# Designing a minibinder against a FAS1-like dehydratase domain

The target is a FAS1-like dehydratase domain-containing protein from Pseudomonadota.

Target sequence: MNATPTPAELSDAEVERFLAGMVGPAGRPERMAIEAGAARRMALALDNHDPVHYDREVALSRGYRGVVAPWPLLWLVYFTCNDPDVHHDFPFGKALVHGQDGYEFFEPMIVGDVVTMRMEIVEARLKHGKSGRLGQIVERRSFVNQYGQLCANLTTTLFRR

Starting minibinder: MEPIAKVILRFADEDDDDDDDESAGFQLQEAALDALEDGDIEKLRELMKPTEDVFNIPPKPRR

Co-folded model of the target and the binder:
């Protein structure tokens, strides 16, 4: 006899109520500085030779505030700032399926910027897949520099089962 | 405000029952950041190769 019921023992209505309660801002806002070495290494790895990622004088002459970080450096901000406790009490299933990431890009991140990440769960709903019940969770993260300019949004679709 | 670009990366679908595929997106990202931190540019390039065409989007300067 288990002292705590497993998610498989909950009715669809009980699971749906728990999932609905997850929707909203989650985790703590966190921030990190954009460092030149990391930006340079990512640009080299992308085989991206645009001098705005390497040469401050060129970047300034093109109207940027400094050396431009390539877009995937956003992954470093995400993993540095992410709060691992957000899904702590999920009601069923232990598998986490990374379905997709959707990016919207706006202002570039500039070397020396301090970028703040905020996160919210924008959807959490019960679905019935081929292998049984699953939770679809949609997370949205915003990345804002020290001037309040939006750099990116990241929308991540996850499945729990 | 309109974004200058939108990118979608699909890693797995909800009916995927292969556990390795379930976390492939996170595994790629974590491996890339390990290589980035280590300064292993050749490994990082190998890991980023499938995505370079979608991420090499020039930011547009204000002029």
């Amino acid at each position: 006899m288990n002292a705590t019921p497993t998610p498989a023992e909950l009715s669809d209505a009980e699971v749906e109520r728990f999932l609905a309660g997850m929707v909203g801002p989650a985790g703590r806002p966190e921030r990190m500085a954009i460092e030149a070495g990391a930006a340079r290494r990512m640009a080299l790895a992308l085989d991206n030779h645009d001098p705005v990622h390497y040469d401050r004088e060129v970047a300034l002459s093109r109207g940027y505030r400094g050396v431009v970080a390539p877009w995937p450096l956003l992954w470093l901000v995400y993993f540095t700032c992410n709060d691992p406790d957000v899904h702590h009490d999920f009601p069923f299933g232990k598998a986490l399926v990374h379905g997709q990431d959707g990016y919207e890009f706006f202002e570039p991140m500039i070397v020396g910027d301090v970028v703040t990440m905020r996160m919210e769960i924008v959807e959490a709903r019960l679905k019935h897949g081929k292998s049984g019940r699953l939770g679809q969770i949609v997370e949205r993260r915003s990345f804002v520099n020290q001037y309040g300019q939006l750099c990116a949004n990241l929308t991540t679709t996850l499945f729990r089962r | 405000m309109e974004p200058i670009a939108k990118v979608i990366l699909r890693f797995a679908d909800e009916d995927d029952d292969d556990d390795d595929d379930e976390s492939a997106g996170f595994q790629l990202q974590e491996a890339a950041l390990d290589a980035l931190e280590d300064g292993d540019i050749e490994k990082l390039r190998e890991l980023m190769k499938p995505t370079e065409d979608v991420f090499n989007i020039p930011p547009k300067p204000r002029r």

All structures and outcomes here are computed by a model, not measured in an experiment.

## The binder's helices and the target's aromatic surface

What does L28N + R45K + F55S do to the starting design?

Predicted affinity is far lower. Binder F55 lies against target P72, W75, Y103 and F105, whereas serine reaches only L46 and P72. N28 loses a faint contact with target W75, and K45 loses a hydrogen bond to the target's L44 backbone. Removing a ring from an aromatic patch is the likeliest cost, though it is not tested alone.

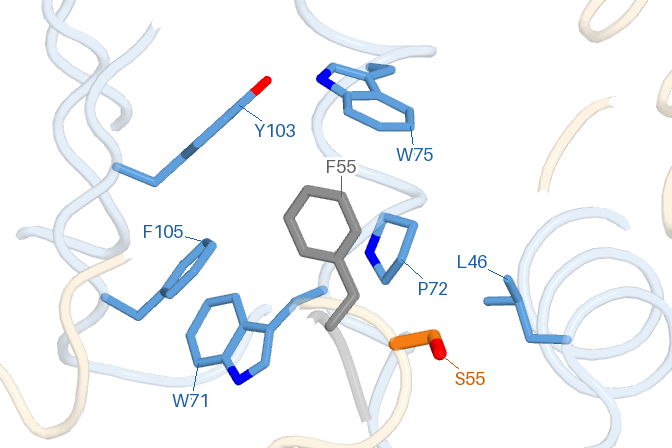
F55S near target P72, W75, Y103 and F105, with the old side chain gray, the new one orange and target residues blue. Each close-up shows one of several predicted models, with close polar atoms joined by dashes; the text goes by what most predictions agree on, which may be fewer bonds.

How does R10E + F26Y + N56G fare?

It underperforms the starting design in silico. The binder gives up hydrogen bonds from R10 to target Q100, from N56 to target L46 and N48, and from its residue 26 backbone to target H98. Tyrosine stays beside L96 and H98 but trades L158 for F79. Any of these losses could contribute.

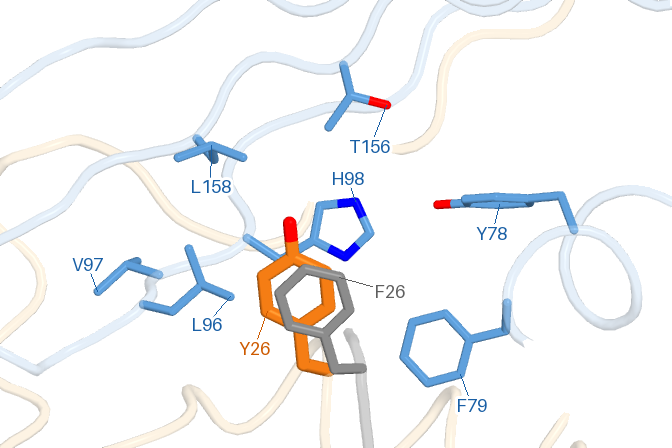
F26Y among target F79, L96, H98 and L158.

And if the changes are E30A + A32S + M48Y?

They are predicted to be severely damaging. Binder M48 nestles among target M42, L46, P72 and W75; the stiffer tyrosine keeps only M42 and W75. A30 lets go of target F79, and S32 of W75. All three changes thin the contact with a nonpolar surface, which may explain the drop.

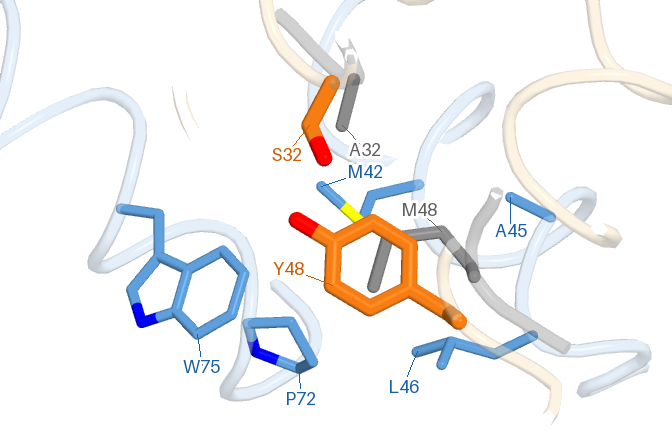
M48Y and A32S beside target M42, L46, P72 and W75.

## The edges of the interface

What follows from D13V + L28K + R45K?

This candidate is expected to reduce affinity. Binder positions 13 and 28 only graze the target to begin with. K45 still rests on target A45 but again lacks arginine's hydrogen bond to the target's L44 backbone, a plausible if unconfirmed cause.

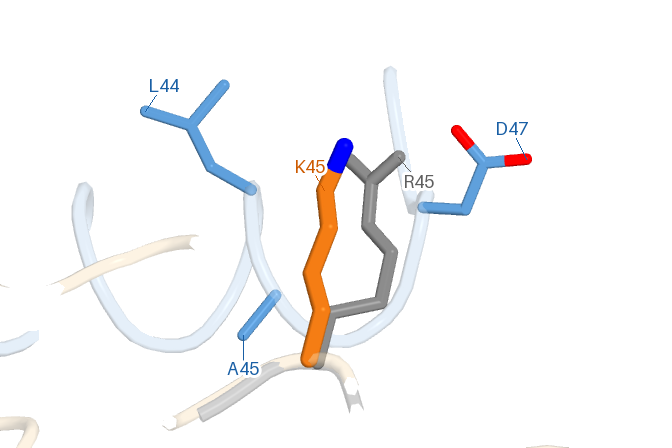
R45K next to target L44, A45 and D47.

Where does E14S + L36Q leave the design?

Predicted affinity is lower. Serine is short and uncharged, so it loses binder E14's salt bridge to target K127, along with the L134 contact and a backbone hydrogen bond to R161. Q36 gains hydrogen bonds to target A38 and R41 but leaves M42. The new bonds apparently do not repay the losses.

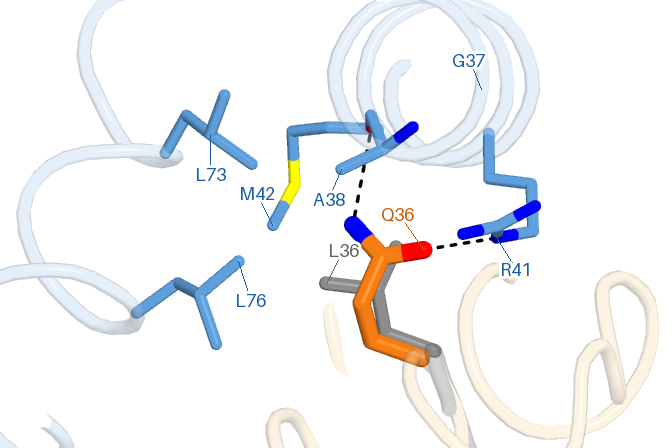
L36Q beside target A38, R41 and M42.

What is the effect of E2F + R10F?

The pair is predicted to be tolerated, with little change, so the starting design remains the running best. Either residue at binder position 2 merely brushes target F106. F10 gives up arginine's hydrogen bond to target Q100, suggesting that this bond is dispensable.

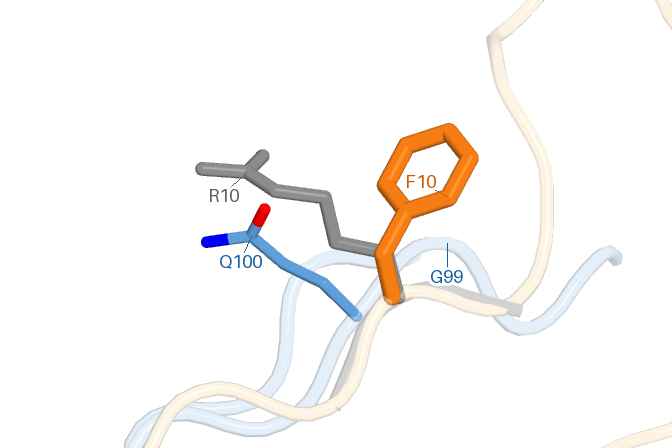
R10F near target G99 and Q100.

How does E22R + L36I compare?

It outperforms the starting design in silico and becomes the running best. Binder R22 keeps its backbone hydrogen bond to target H98 but replaces a salt bridge with a like charge near R161. I36 holds target A38 and the backbone bond to R41, while leaving M42. These contacts do not explain the gain, although elsewhere binder R45 finds a salt bridge with target D47.

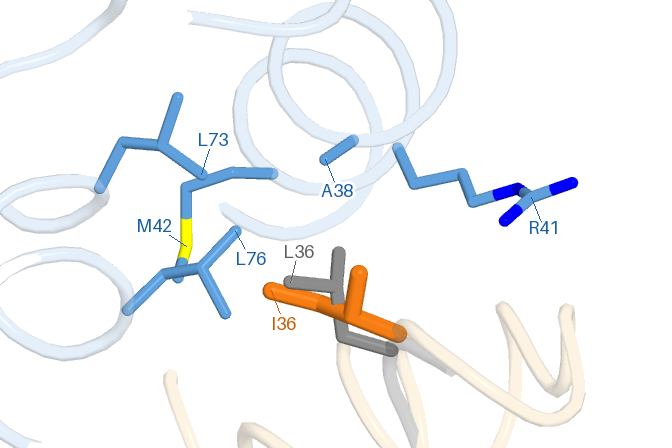
L36I beside target A38, R41 and M42.

## The binder's phenylalanines and its tail

With R22 and I36 carried forward, what does G25L + F26T + F55L do?

It is expected to reduce affinity sharply. Binder T26 has no lasting contact where phenylalanine met target L96, H98 and L158, and R22's backbone bond to H98 disappears too. L55 keeps target P72, Y103 and F105 but misses W75, while L25 adds almost nothing. The smaller side chains at 26 and 55 probably leave both patches underfilled.

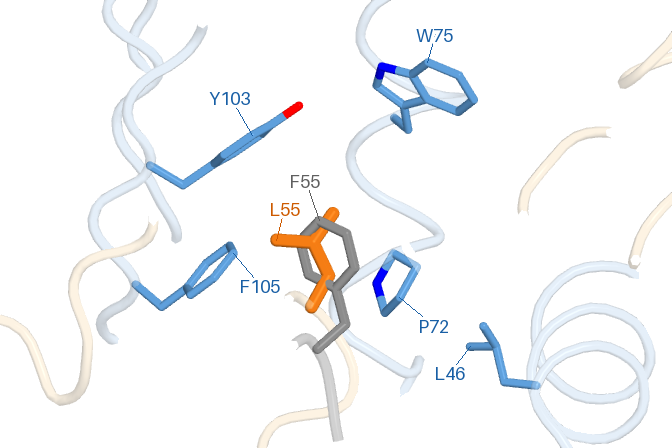
F55L among target P72, W75, Y103 and F105.

What about D16E + E30R + P59F?

These changes are predicted to be advantageous, and all three enter the running best. Binder F59 keeps proline's contacts with target Y64, V68 and P108 and extends to V52, H53 and W71. R30 sits more firmly against target F79, and E16 preserves the backbone bond to target R161. The ring's broader reach is the most evident explanation, but credit cannot be separated.

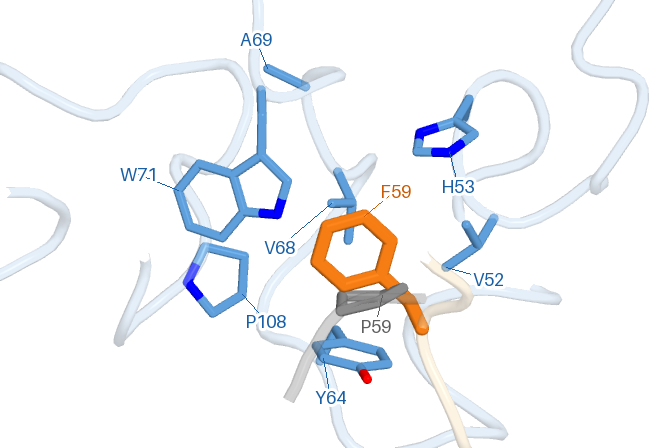
P59F among target V52, H53, Y64, V68, W71 and P108.

## The helices along target W75 and L46

How does A32R + E52L perform on this new background?

It underperforms heavily in silico. Binder A32 fits closely against target W75, while arginine hardly engages it, perhaps for lack of room. L52 keeps the contact with target L46 and removes a like charge near D47, which looks harmless. Suspicion therefore falls on position 32, where serine also lost the W75 contact.

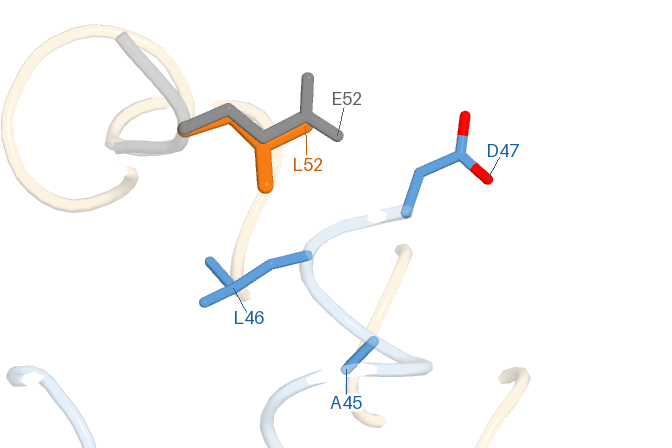
E52L near target A45, L46 and D47.

What happens with D20E + M48I?

Predicted affinity is lower than for the running best. Binder position 20 stays clear of the target either way. I48 touches target A45 and L46 but no longer reaches M42, P72 or W75. Taken with the earlier tyrosine, this suggests that the pocket suits methionine's long, flexible, unbranched chain.

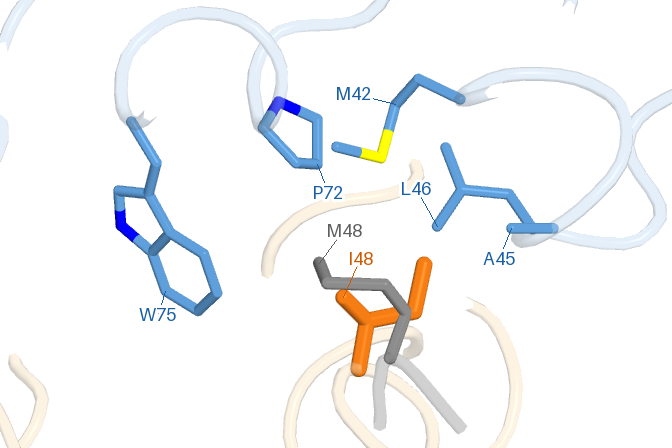
M48I beside target M42, A45, L46, P72 and W75.

## The strand and the tail

What difference does I8H + I41V make?

Very little: it is predicted to be tolerated, and the running best stays. Binder H8 forms a hydrogen bond to target Q100, which isoleucine only skimmed, and V41 preserves the contact with target R41. As at binder position 10, bonding to Q100 seems to count for little.

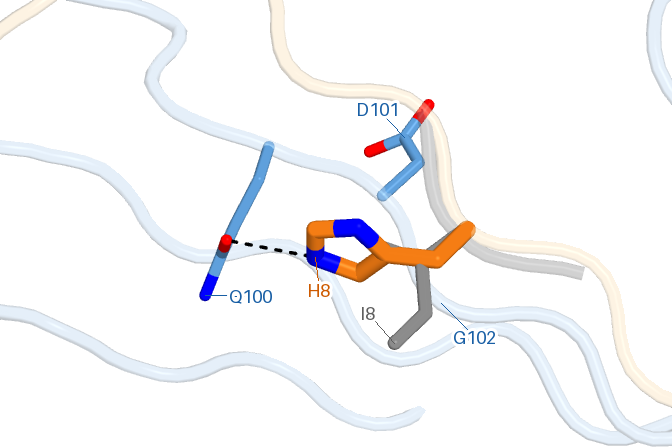
I8H near target Q100, D101 and G102.

What comes of R30Q + I36L + F59P?

This combination is expected to reduce affinity. Binder Q30 still meets target F79, and L36 regains contact with target M42, but proline withdraws from target V52, H53 and W71. That fits a benefit from phenylalanine at binder position 59, without isolating it.

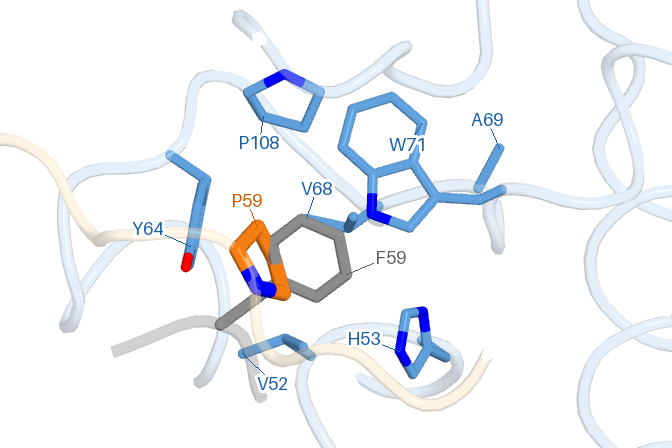
F59P among target V52, H53, Y64, V68, W71 and P108.

Does M1R + K6R shift the prediction?

Predicted affinity is about the same, and neither change is kept. Binder R6 makes a salt bridge with target E104, where lysine simply lay alongside, while R1 loosens methionine's contact with target F106. The effects may cancel, or both may be small.

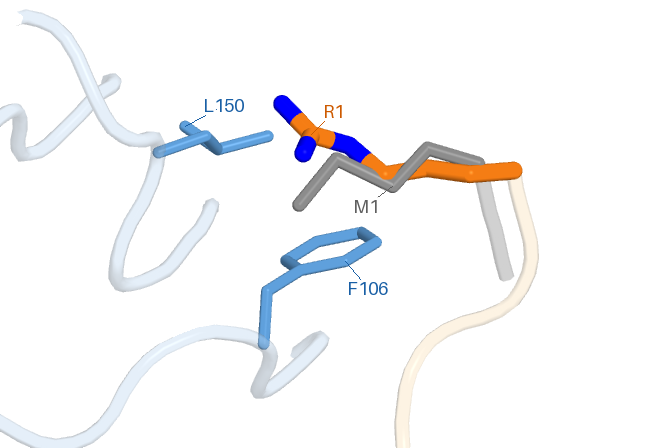
M1R near target F106 and L150.

## The patch around target H98

How does A12V + F26E turn out?

It is predicted to be strongly damaging. Binder V12 keeps its backbone bond to target G99 and adds a contact with V97. E26 retains a backbone bond to target H98 but loses the ring's contacts with Y78, H98 and L158, and neighbouring binder residues lose bonds to H98 and R161. A carboxylate probably suits this largely nonpolar patch poorly.

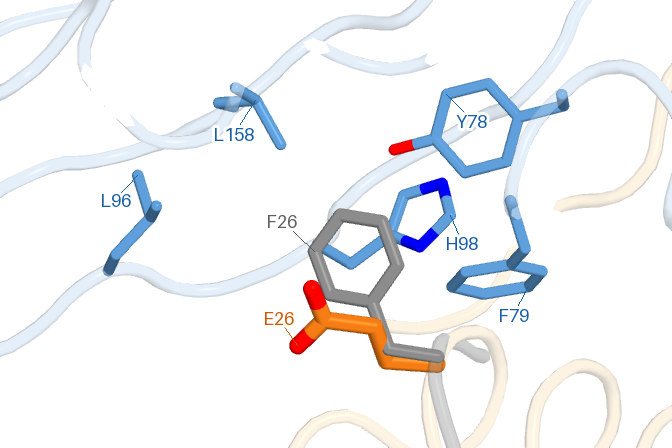
F26E among target Y78, H98 and L158.

What is the result of E2I + F26D?

Predicted affinity is much lower. Binder position 2 remains marginal beside target F106, which points to position 26. Aspartate hydrogen-bonds to target H98 but covers none of the ring's surface, and binder R22 loses its hold on V97 and H98. As with threonine and glutamate, removing the ring seems to unsettle its neighbours.

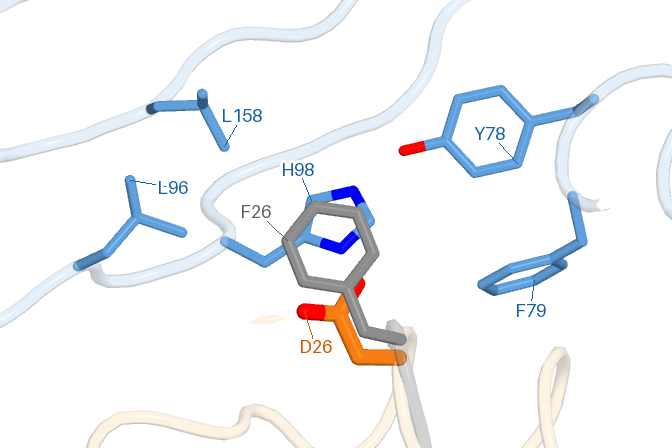
F26D among target Y78, H98 and L158.

## What the target wants from a binder

The best design overall carries D16E + E22R + E30R + L36I + P59F. It outperforms the starting design in silico, and its interface is confidently predicted.

Final sequence: MEPIAKVILRFADEDEDDDDDRSAGFQLQRAALDAIEDGDIEKLRELMKPTEDVFNIPFKPRR

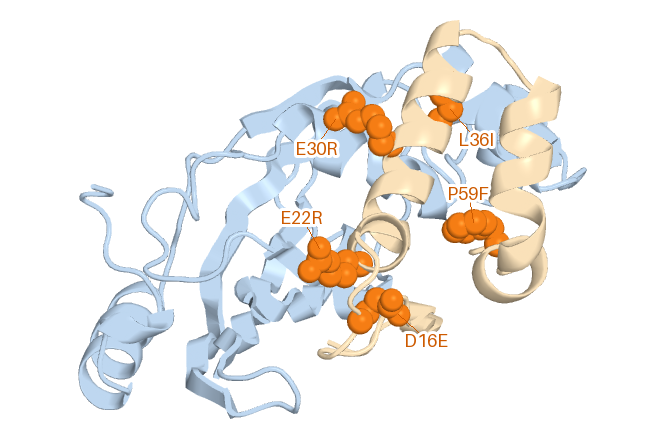
The final complex, with the target pale blue, the binder pale orange and side chains that differ from the start as orange spheres.

The predictions favor a binder whose strand and adjoining loop pair through backbone hydrogen bonds with target G99, D101, Y103 and F105, with nonpolar side chains anchoring the rest. Because changes came in groups, each preference is an inference.

Phenylalanine is favored at binder 26, against target Y78, H98 and L158; at 55, against P72, W75, Y103 and F105; and at 59, between V52, H53, Y64 and W71. Binder 48 appears to need flexible methionine, and 32 a small alanine against target W75. Binder E14, which pairs with target K127, and R45, which bonds to the target's L44 backbone, look worth keeping. Binder positions 1, 2, 6, 8, 10 and 41 seem more forgiving.

The predictions argue against small or acidic residues at binder 26, smaller ones at 55, branched or aromatic ones at 48, and polar or bulky ones at 32. They also warn against trading well-fitted nonpolar contact for an extra hydrogen bond.